User: The target is the bacterial damage-inducible protein DinB: MNKLIERLDKAFSLTEDLVNGLTIQELALTLGDLPSNIIGEQVWCIVGARESYLQAIIHNEWIGFSCSLNDLSSHSSVMDSLETSSRSLMENIQSVELNDTQTDFLFTLLEHEVMHHGQLIRYMYGNKLTFPESWTKRYTV
The starting antibody Fv, numbered sequentially along each chain, is: VH: QVQLVQSGAEVKKPGASVKVSCKAFGYTSTNSMLHWVRQAPGQGLEWVGWIVLSDGLTNYAQKFQGRVTMTRDTSISTAYMELSRLRSDDTAVYYCARKKGAKSLEYIWGQGTMVTVSS VL: DIQMTQSPSSVSASVGDRVTIACRASHSVGSYLNWYQQRPGKAPQLLIYAASSLASGVPSRFSGSGSGTDFTLTINSLQPEDFATYYCQQDYFINWTFGGGTKLEIK

Predicted complex (target, then binder):
């Protein structure tokens, strides 16, 4: 459990570092001419998954996807959502014993966020954007 | 359609224990958390703890740590809350509450069990 | 622990009035805020879940709003059966917290 929590915290910090280094205009970028959503929508999915898997843990069952981030045109709103979703998850899980079902939700959340990191690497390269130092240390970028 | 029915009123002396039951009807295989909440006469609602009905994992409010034990018997769809070393300020109505059904955000509550602790 | 603060602690109103009750959380609970009605001698009954969704069978004169830390329960056109105590409750954190309650009394 402690190692899983550490890995989630590291993944969450990496997302914050990436988004903090982007402008609001850069959050609107797509993957060039390929069919894609925008970087901001990748972040929206990350926030929504953090919130939705937290609710699944709280209720001991998956109750559906939802996301409170509703303003992708405000950099501070996006950063606030990332920080709040990270803090809320950590505050809920650090002091409570979790069962196997709840632990599976945490593994799924970690997998989901790291999968988005893999997608975001493509967006960064496709738009010739610079990675933060934390990403070059964590990933081969 | 889903209903929670609790055991009857109890009168206990200080230092004794009480065990309150909560039986679920109409929804026997729901995999959810069941909460216990109490209300002293004239006072607000106070959360006691929860139990995961499928595996028995529990979490208790700090105030009740060491005095409360929550259990369940899935074969008869019944959860229990036992409170030990009773004192007069444990006098309250004790409620169970759980989700109305799978994936529901709605809670239903039992009718309450009055526990009176008096010498 | 998260604290839930309700205001006012009591309110007097007449049948037909519009009544508003506030609930403030010490930490963000997103939209995971429930409202309960408790009539004397009865168990609490869910009115609003997820900040703004009406529970099954609840009259449309009840509505909820808010997100994050500030929430409001509104009763439009107060009816005689609405004299009760109202509680907010958060279920965003795994451990529940209730507001202190608001007693609604008839003038």
């Amino acid at each position: 459990m402690n190692k899983l929590i550490e890995r989630l915290d590291k993944a969450f910090s990496l997302t914050e570092d990436l988004v903090n280094g982007l402008t609001i205009q850069e959050l609107a970028l797509t993957l060039g001419d390929l069919p894609s959503n925008i970087i901001g929508e990748q972040v929206w999915c990350i926030v929504g998954a953090r919130e939705s898997y937290l609710q699944a843990i709280i209720h001991n069952e998956w109750i559906g996807f939802s996301c409170s981030l509703n303003d992708l045109s405000s950099h501070s709103s996006v950063m606030d959502s990332l920080e709040t979703s990270s803090r809320s998850l950590m505050e809920n899980i650090q002091s409570v014993e979790l069962n196997d079902t709840q632990t599976d939700f945490l593994f799924t959340l970690l997998e989901h966020e790291v999968m988005h990191h893999g997608q975001l690497i493509r967006y960064m390269y496709g738009n010739k954007l610079t990675f933060p130092e934390s990403w070059t240390k964590r990933y081969t970028v | 359609q889903v209903q929670l029915v609790q055991s009857g009123a109890e009168v206990k002396k200080p230092g004794a224990s009480v065990k309150v039951s909560c039986k679920a009807f109409g929804y026997t295989s729901t995999n959810s958390m069941l909460h216990w909440v109490r209300q002293a006469p004239g006072q607000g609602l106070e959360w006691v703890g929860w139990i995961v009905l499928s595996d028995g994992l529990t979490n208790y409010a700090q105030k009740f740590q060491g005095r409360v034990t929550m259990t369940r018997d899935t074969s008869i769809s019944t959860a229990y809350m036992e409170l030990s070393r009773l004192r007069s300020d444990d006098t309250a109505v004790y409620y169970c509450a759980r989700k109305k059904g799978a994936k529901s955000l709605e809670y239903i509550w039992g009718q309450g069990t009055m526990v009176t602790v008096s010498s | 622990d998260i604290q839930m603060t309700q205001s006012p602690s009591s309110v007097s109103a007449s049948v037909g009035d519009r009544v508003t009750i506030a609930c403030r959380a010490s930490h963000s609970v997103g939209s995971y805020l429930n409202w309960y009605q408790q009539r004397p001698g009865k168990a609490p009954q869910l009115l609003i879940y997820a900040a703004s969704s009406l529970a099954s069978g609840v009259p449309s004169r009840f509505s909820g709003s808010g997100s994050g830390t500030d929430f409001t329960l509104t009763i439009n056109s107060l009816q005689p059966e609405d004299f009760a105590t109202y509680y907010c409750q958060q279920d965003y954190f795994i451990n529940w917290t209730f507001g202190g309650g608001t007693k609604l009394e008839i003038k």

Model: All structures and outcomes discussed here are computed predictions, plausible but unconfirmed by measurement.

User: Heavy-chain L57 in CDR-H2 rests against target E97, L98 and N99. Is the L57->Y variant worth synthesizing if my goal is tighter predicted binding?

Model: Probably not; predicted binding looks unchanged, so leucine stays. Tyrosine covers the same three loop residues, suggesting that either large side chain can serve. Elsewhere, some contacts form and others lapse.

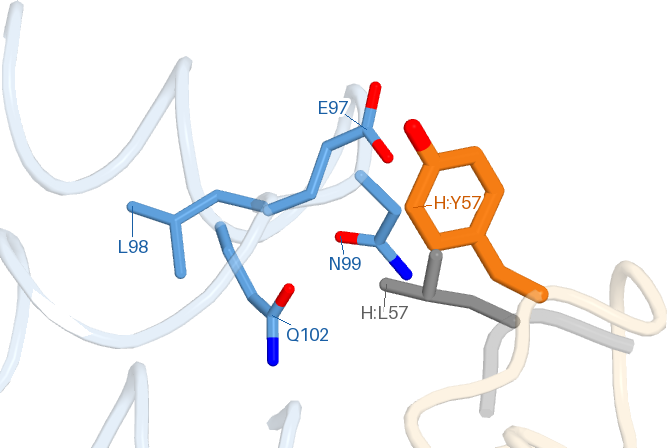
Heavy-chain L57->Y beside target E97, L98 and N99, with the old side chain gray, the new one orange and the target blue. These views use one predicted model apiece and draw its polar contacts as dashes; a bond that most other predictions lack is treated as absent in the text.

User: Heavy-chain D55 touches and hydrogen-bonds to target N99. Light-chain I94 lies against target I58 and V96 and has a backbone hydrogen bond with target N92. Say what heavy-chain D55->N plus light-chain I94->W does to the interaction.

Model: The pair is predicted to loosen it and is dropped. No reliable bound arrangement emerges. Tryptophan may be too bulky for the isoleucine's space, but neither mutation can be blamed individually.

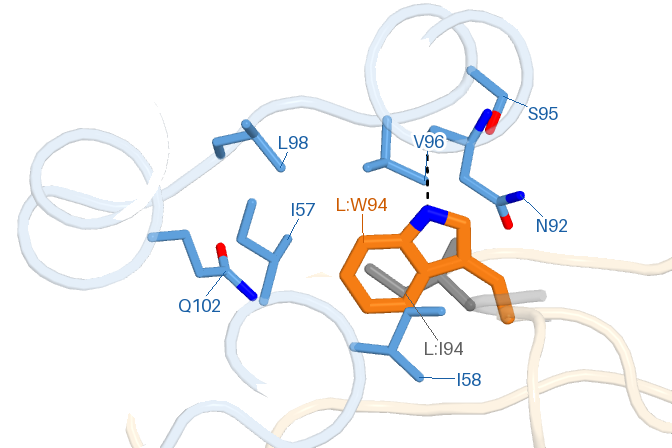
Light-chain I94->W near target I58, N92 and V96.

User: Light-chain G30 in CDR-L1 has no lasting contact with the target. Can you tell me whether G30->I damages the interface?

Model: No, it is expected to benefit binding greatly, and this variant becomes the running best. Isoleucine reaches target E51 on a helix and S68 on a loop. It probably buries surface that glycine leaves open, outweighing a few contacts lost at target I58 and H59.

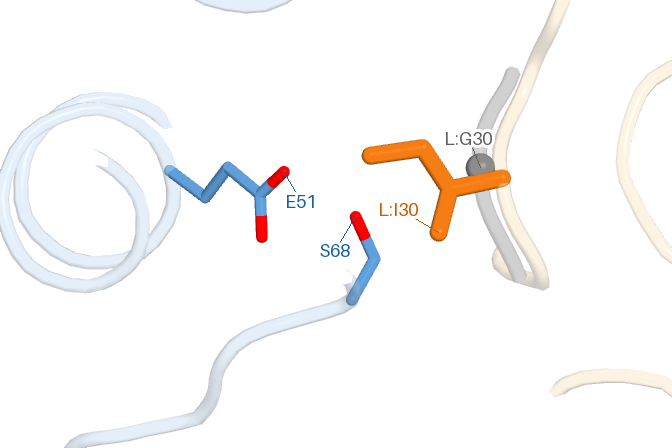
Light-chain G30->I with target E51 and S68.

User: Heavy-chain L105 in CDR-H3 only grazes target H59 and I63. Does L105->Q improve recognition of the target?

Model: No, predicted recognition worsens sharply, so leucine remains. Glutamine makes no consistent target contact. Losing such light contacts hardly explains so large a drop, though a nonpolar side chain may help support the loop.

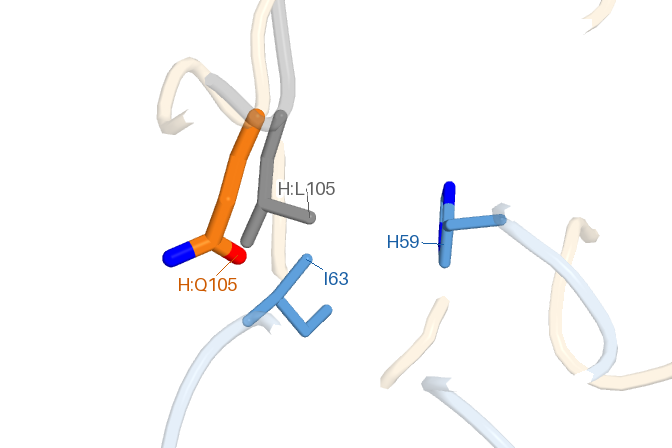
Heavy-chain L105->Q with target H59 and I63.

User: Heavy-chain M33 in CDR-H1 sits against target H59 and N60. Is predicted binding impaired by M33->H?

Model: Yes, it is predicted to be severely impaired, and the mutation is discarded. The antibody cannot be placed on the target with confidence. A rigid, polar ring may fit poorly where flexible methionine adapts to the surface.

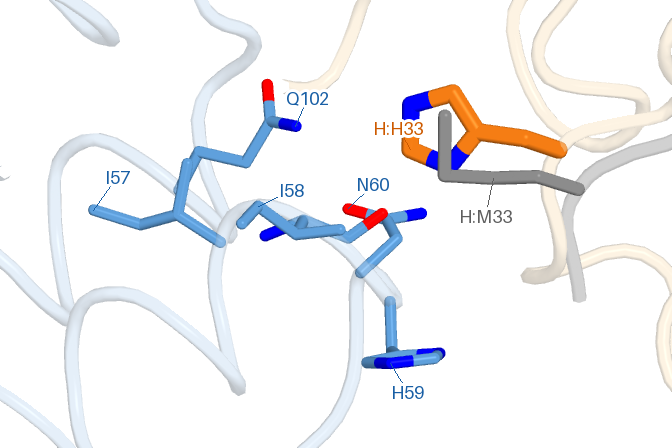
Heavy-chain M33->H near target I58, H59 and N60.

User: At that same position beside target H59 and N60, is the heavy-chain M33->T variant predicted to bind less well than the running best?

Model: Yes, it is expected to do less well, so methionine stays. Threonine only brushes target I58, H59 and N60, although heavy-chain K99 gains contact with that histidine. Both replacements suggest a need for a long, pliable, nonpolar side chain.

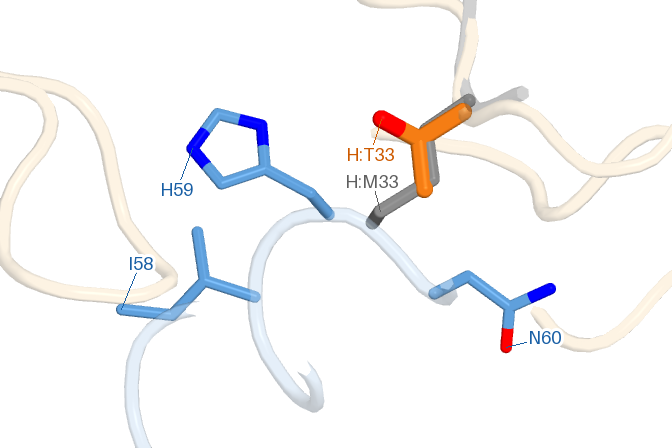
Heavy-chain M33->T with target I58, H59 and N60.

User: Heavy-chain N59 in CDR-H2 just reaches target V96. Is N59->G worth synthesizing for tighter predicted binding?

Model: No, it is predicted to bind worse, and asparagine is retained. Glycine gives up that marginal contact, which explains little. It may also make the backbone too flexible.

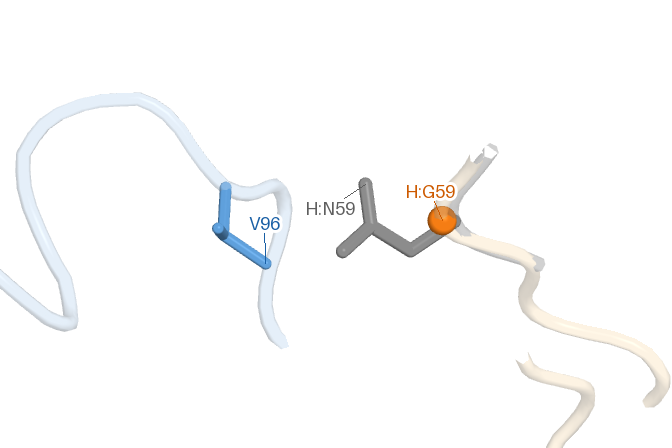
Heavy-chain N59->G beside target V96.

User: Light-chain F93 in CDR-L3 leans on target N92. Say what F93->L does to the interaction.

Model: It is predicted to loosen the interaction greatly, so phenylalanine stays. There is no dependable bound structure to inspect. The flat ring may cover this part of the helix in a way that branched leucine cannot.

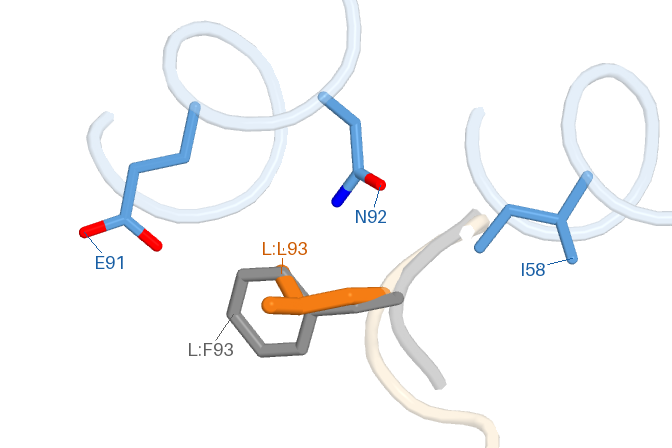
Light-chain F93->L near target I58, E91 and N92.

User: Light-chain I30 contacts target E51 and S68. Can you tell me whether I30->Y damages the interface?

Model: Yes, modelled binding suffers, and isoleucine is kept. Tyrosine meets the same two residues, but nearby light-chain Y32 loses its hydrogen bond to target S66. The larger ring may disturb how CDR-L1 sits.

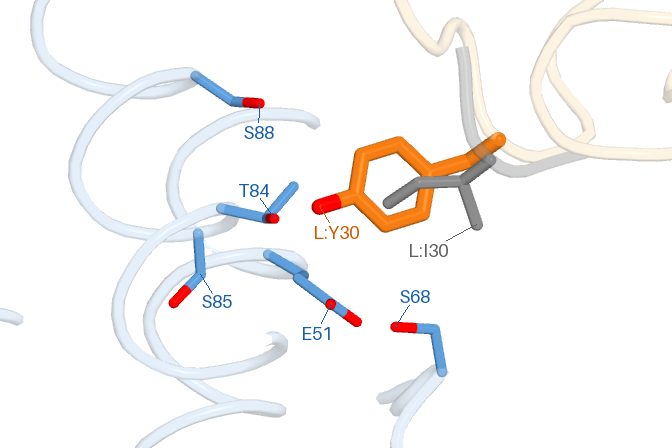
Light-chain I30->Y near target E51, S68 and T84.

User: Light-chain S28, also in CDR-L1, has no persistent target contact. Does S28->V confer improved recognition?

Model: Yes, predicted recognition improves, making this the running best. Valine settles against target T84 on a helix, and heavy-chain Y107 regains a hydrogen bond to target H59. Valine's methyl groups plausibly suit the nonpolar part of the threonine.

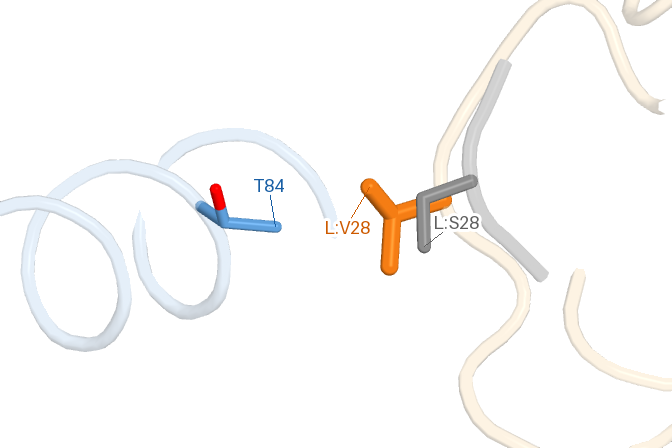
Light-chain S28->V beside target T84.

User: Light-chain Y92 in CDR-L3 lies across target L54 and S88. Is predicted binding impaired by Y92->N?

Model: Yes, modelled binding is heavily impaired, so tyrosine remains. The variant has no trustworthy placement on the target. Asparagine is probably too short and polar to replace a ring spanning those two helical residues.

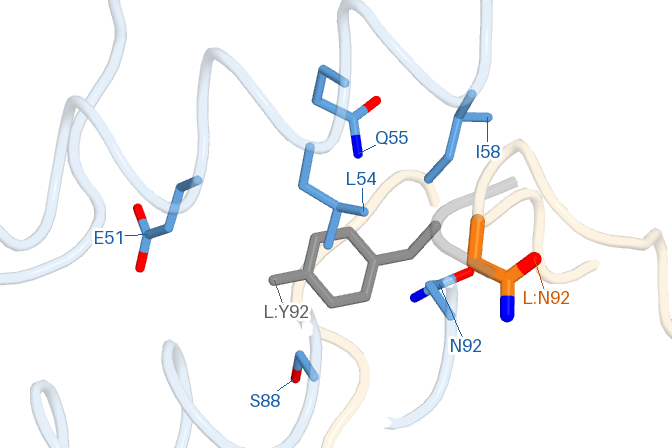
Light-chain Y92->N, laid onto the earlier design's pose, near target L54, Q55 and S88.

User: Heavy-chain V52 in CDR-H2 touches target N60. Is the V52->I variant predicted to bind less well than the running best?

Model: No, it is expected to bind better and becomes the running best. Isoleucine still touches target N60, while heavy-chain D55 loses its packing against target N99. No new partner explains the gain, but the extra carbon may fill the space more snugly.

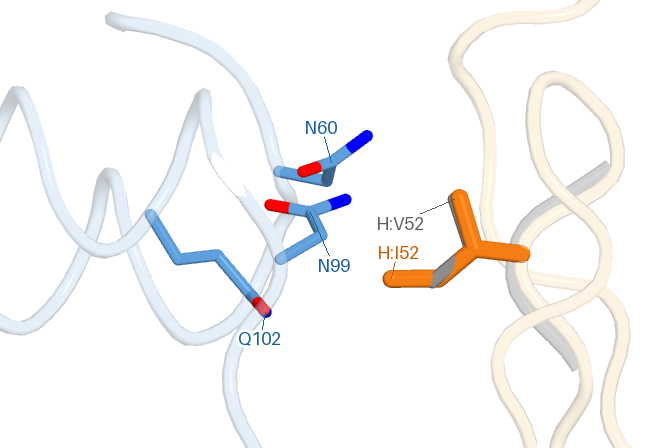
Heavy-chain V52->I near target N60, N99 and Q102.

User: Heavy-chain D55 still hydrogen-bonds to target N99. Is D55->S worth making if I want tighter predicted binding?

Model: No, it is expected to bind worse, so aspartate stays. Serine keeps a hydrogen bond to target N99, and light-chain I94 gains contact with target I58. These contacts do not account for the decline.

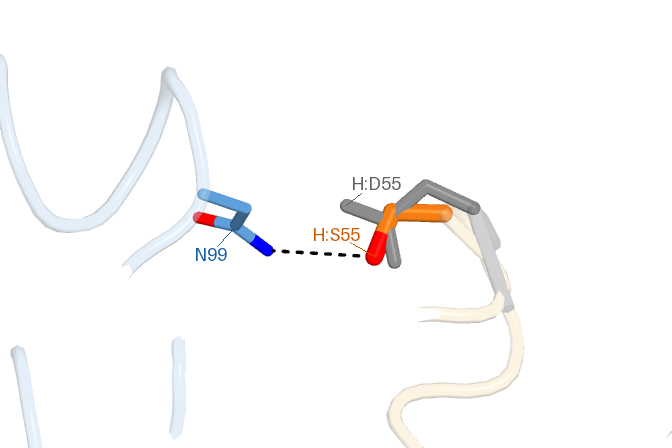
Heavy-chain D55->S beside target N99.

User: Neither heavy-chain L34 in CDR-H1 nor light-chain N95 in CDR-L3 steadily touches the target. Say what heavy-chain L34->V with light-chain N95->Q does to the interaction.

Model: Together they are predicted to tighten it, and both enter the running best. Neither new residue engages the target, and heavy-chain M33 loses a contact with target I58. The benefit may be indirect, through loop shape, and cannot be assigned to either mutation.

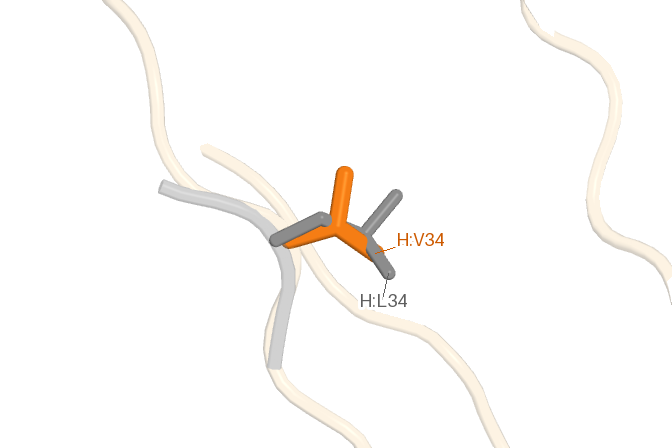
Heavy-chain L34->V, with no target residue close enough to draw.

User: Light-chain I30 now rests on target E51. Does reverting it with I30->G damage the interface?

Model: Yes, binding is expected to suffer, so isoleucine stays. Glycine loses the contact. Light-chain Y92 gains a hydrogen bond to target S88 and light-chain I94 reaches target I58, but these apparently cannot make up for the vacated space.

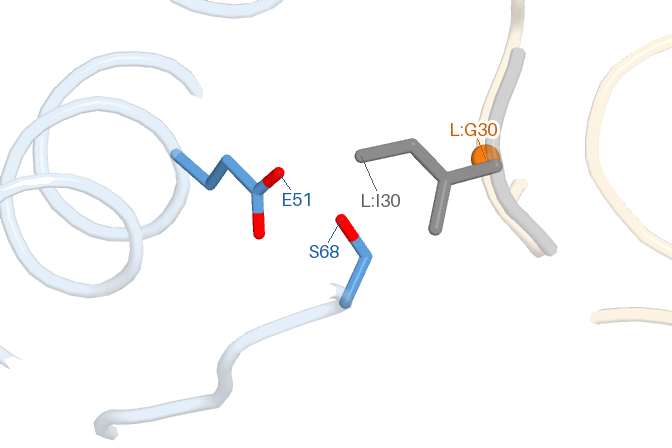
Light-chain I30->G with target E51 and S68.

User: Heavy-chain L57 still covers target E97, L98 and N99. Does L57->G improve recognition?

Model: No, predicted recognition worsens, and leucine is kept. Glycine has no lasting hold on that loop. Since tyrosine is tolerated, the position seems to need enough side chain to cover the surface.

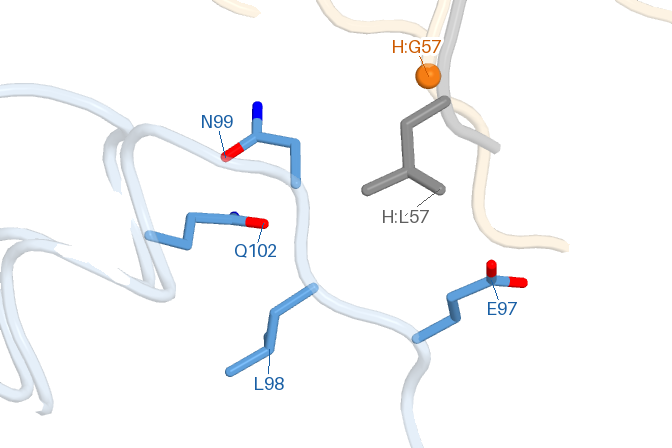
Heavy-chain L57->G near target E97, L98 and N99.

User: In the running best, heavy-chain D55 both lies against and hydrogen-bonds to target N99. Is predicted binding impaired by D55->G?

Model: No, it is expected to be preserved, though without a gain the running best keeps aspartate. Glycine loses both interactions, so they appear dispensable. Serine keeps the hydrogen bond yet fares worse, so that bond does not explain the preferences here.

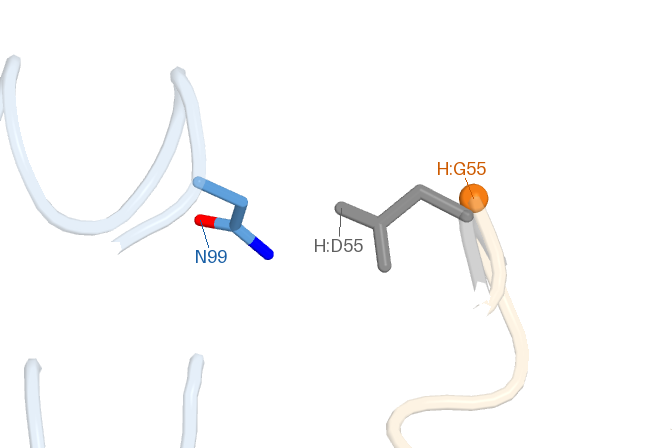
Heavy-chain D55->G beside target N99.

User: Which design is best overall, and what does this target want from a binder?

Model: The best carries light-chain S28->V, G30->I and N95->Q with heavy-chain L34->V and V52->I. It is predicted to bind far better than the start, with a confidently modelled interface.

Its sequence is: VH: QVQLVQSGAEVKKPGASVKVSCKAFGYTSTNSMVHWVRQAPGQGLEWVGWIILSDGLTNYAQKFQGRVTMTRDTSISTAYMELSRLRSDDTAVYYCARKKGAKSLEYIWGQGTMVTVSS VL: DIQMTQSPSSVSASVGDRVTIACRASHVVISYLNWYQQRPGKAPQLLIYAASSLASGVPSRFSGSGSGTDFTLTINSLQPEDFATYYCQQDYFIQWTFGGGTKLEIK

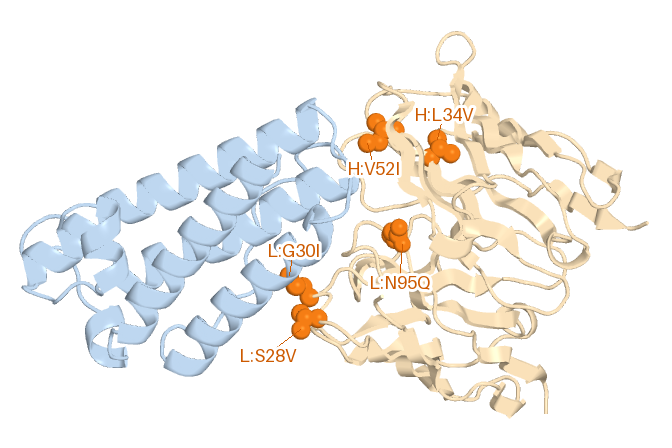
The whole final complex, with the target pale blue, the antibody pale orange and side chains that differ from the start as orange spheres.

On the light chain, the predictions favor branched nonpolar residues in CDR-L1, with V28 against target T84 and I30 against target E51. They also favor aromatic rings in CDR-L3, with Y92 over target L54 and S88, and F93 on target N92. Light-chain Y32 meets target Q55 and S66, and light-chain I94 meets target N92 and V96, though neither is varied alone.

On the heavy chain, they favor well-fitted nonpolar side chains around target H59 and N60, supplied by flexible M33, I52 and L105. Heavy-chain position 57 needs something large, leucine or tyrosine, over target E97 to N99. Heavy-chain K99 adds a hydrogen bond to target H59 and a salt bridge to target E61, though their value is untested. Heavy-chain V34 and light-chain Q95 are supported only as a pair.

The predictions disfavor glycine at light-chain 30 or heavy-chain 57 and 59, polar replacements at heavy-chain 33 and 105, and loss of either ring at light-chain 92 and 93. They also disfavor tyrosine in place of light-chain I30, serine at heavy-chain 55, and heavy-chain N55 combined with light-chain W94.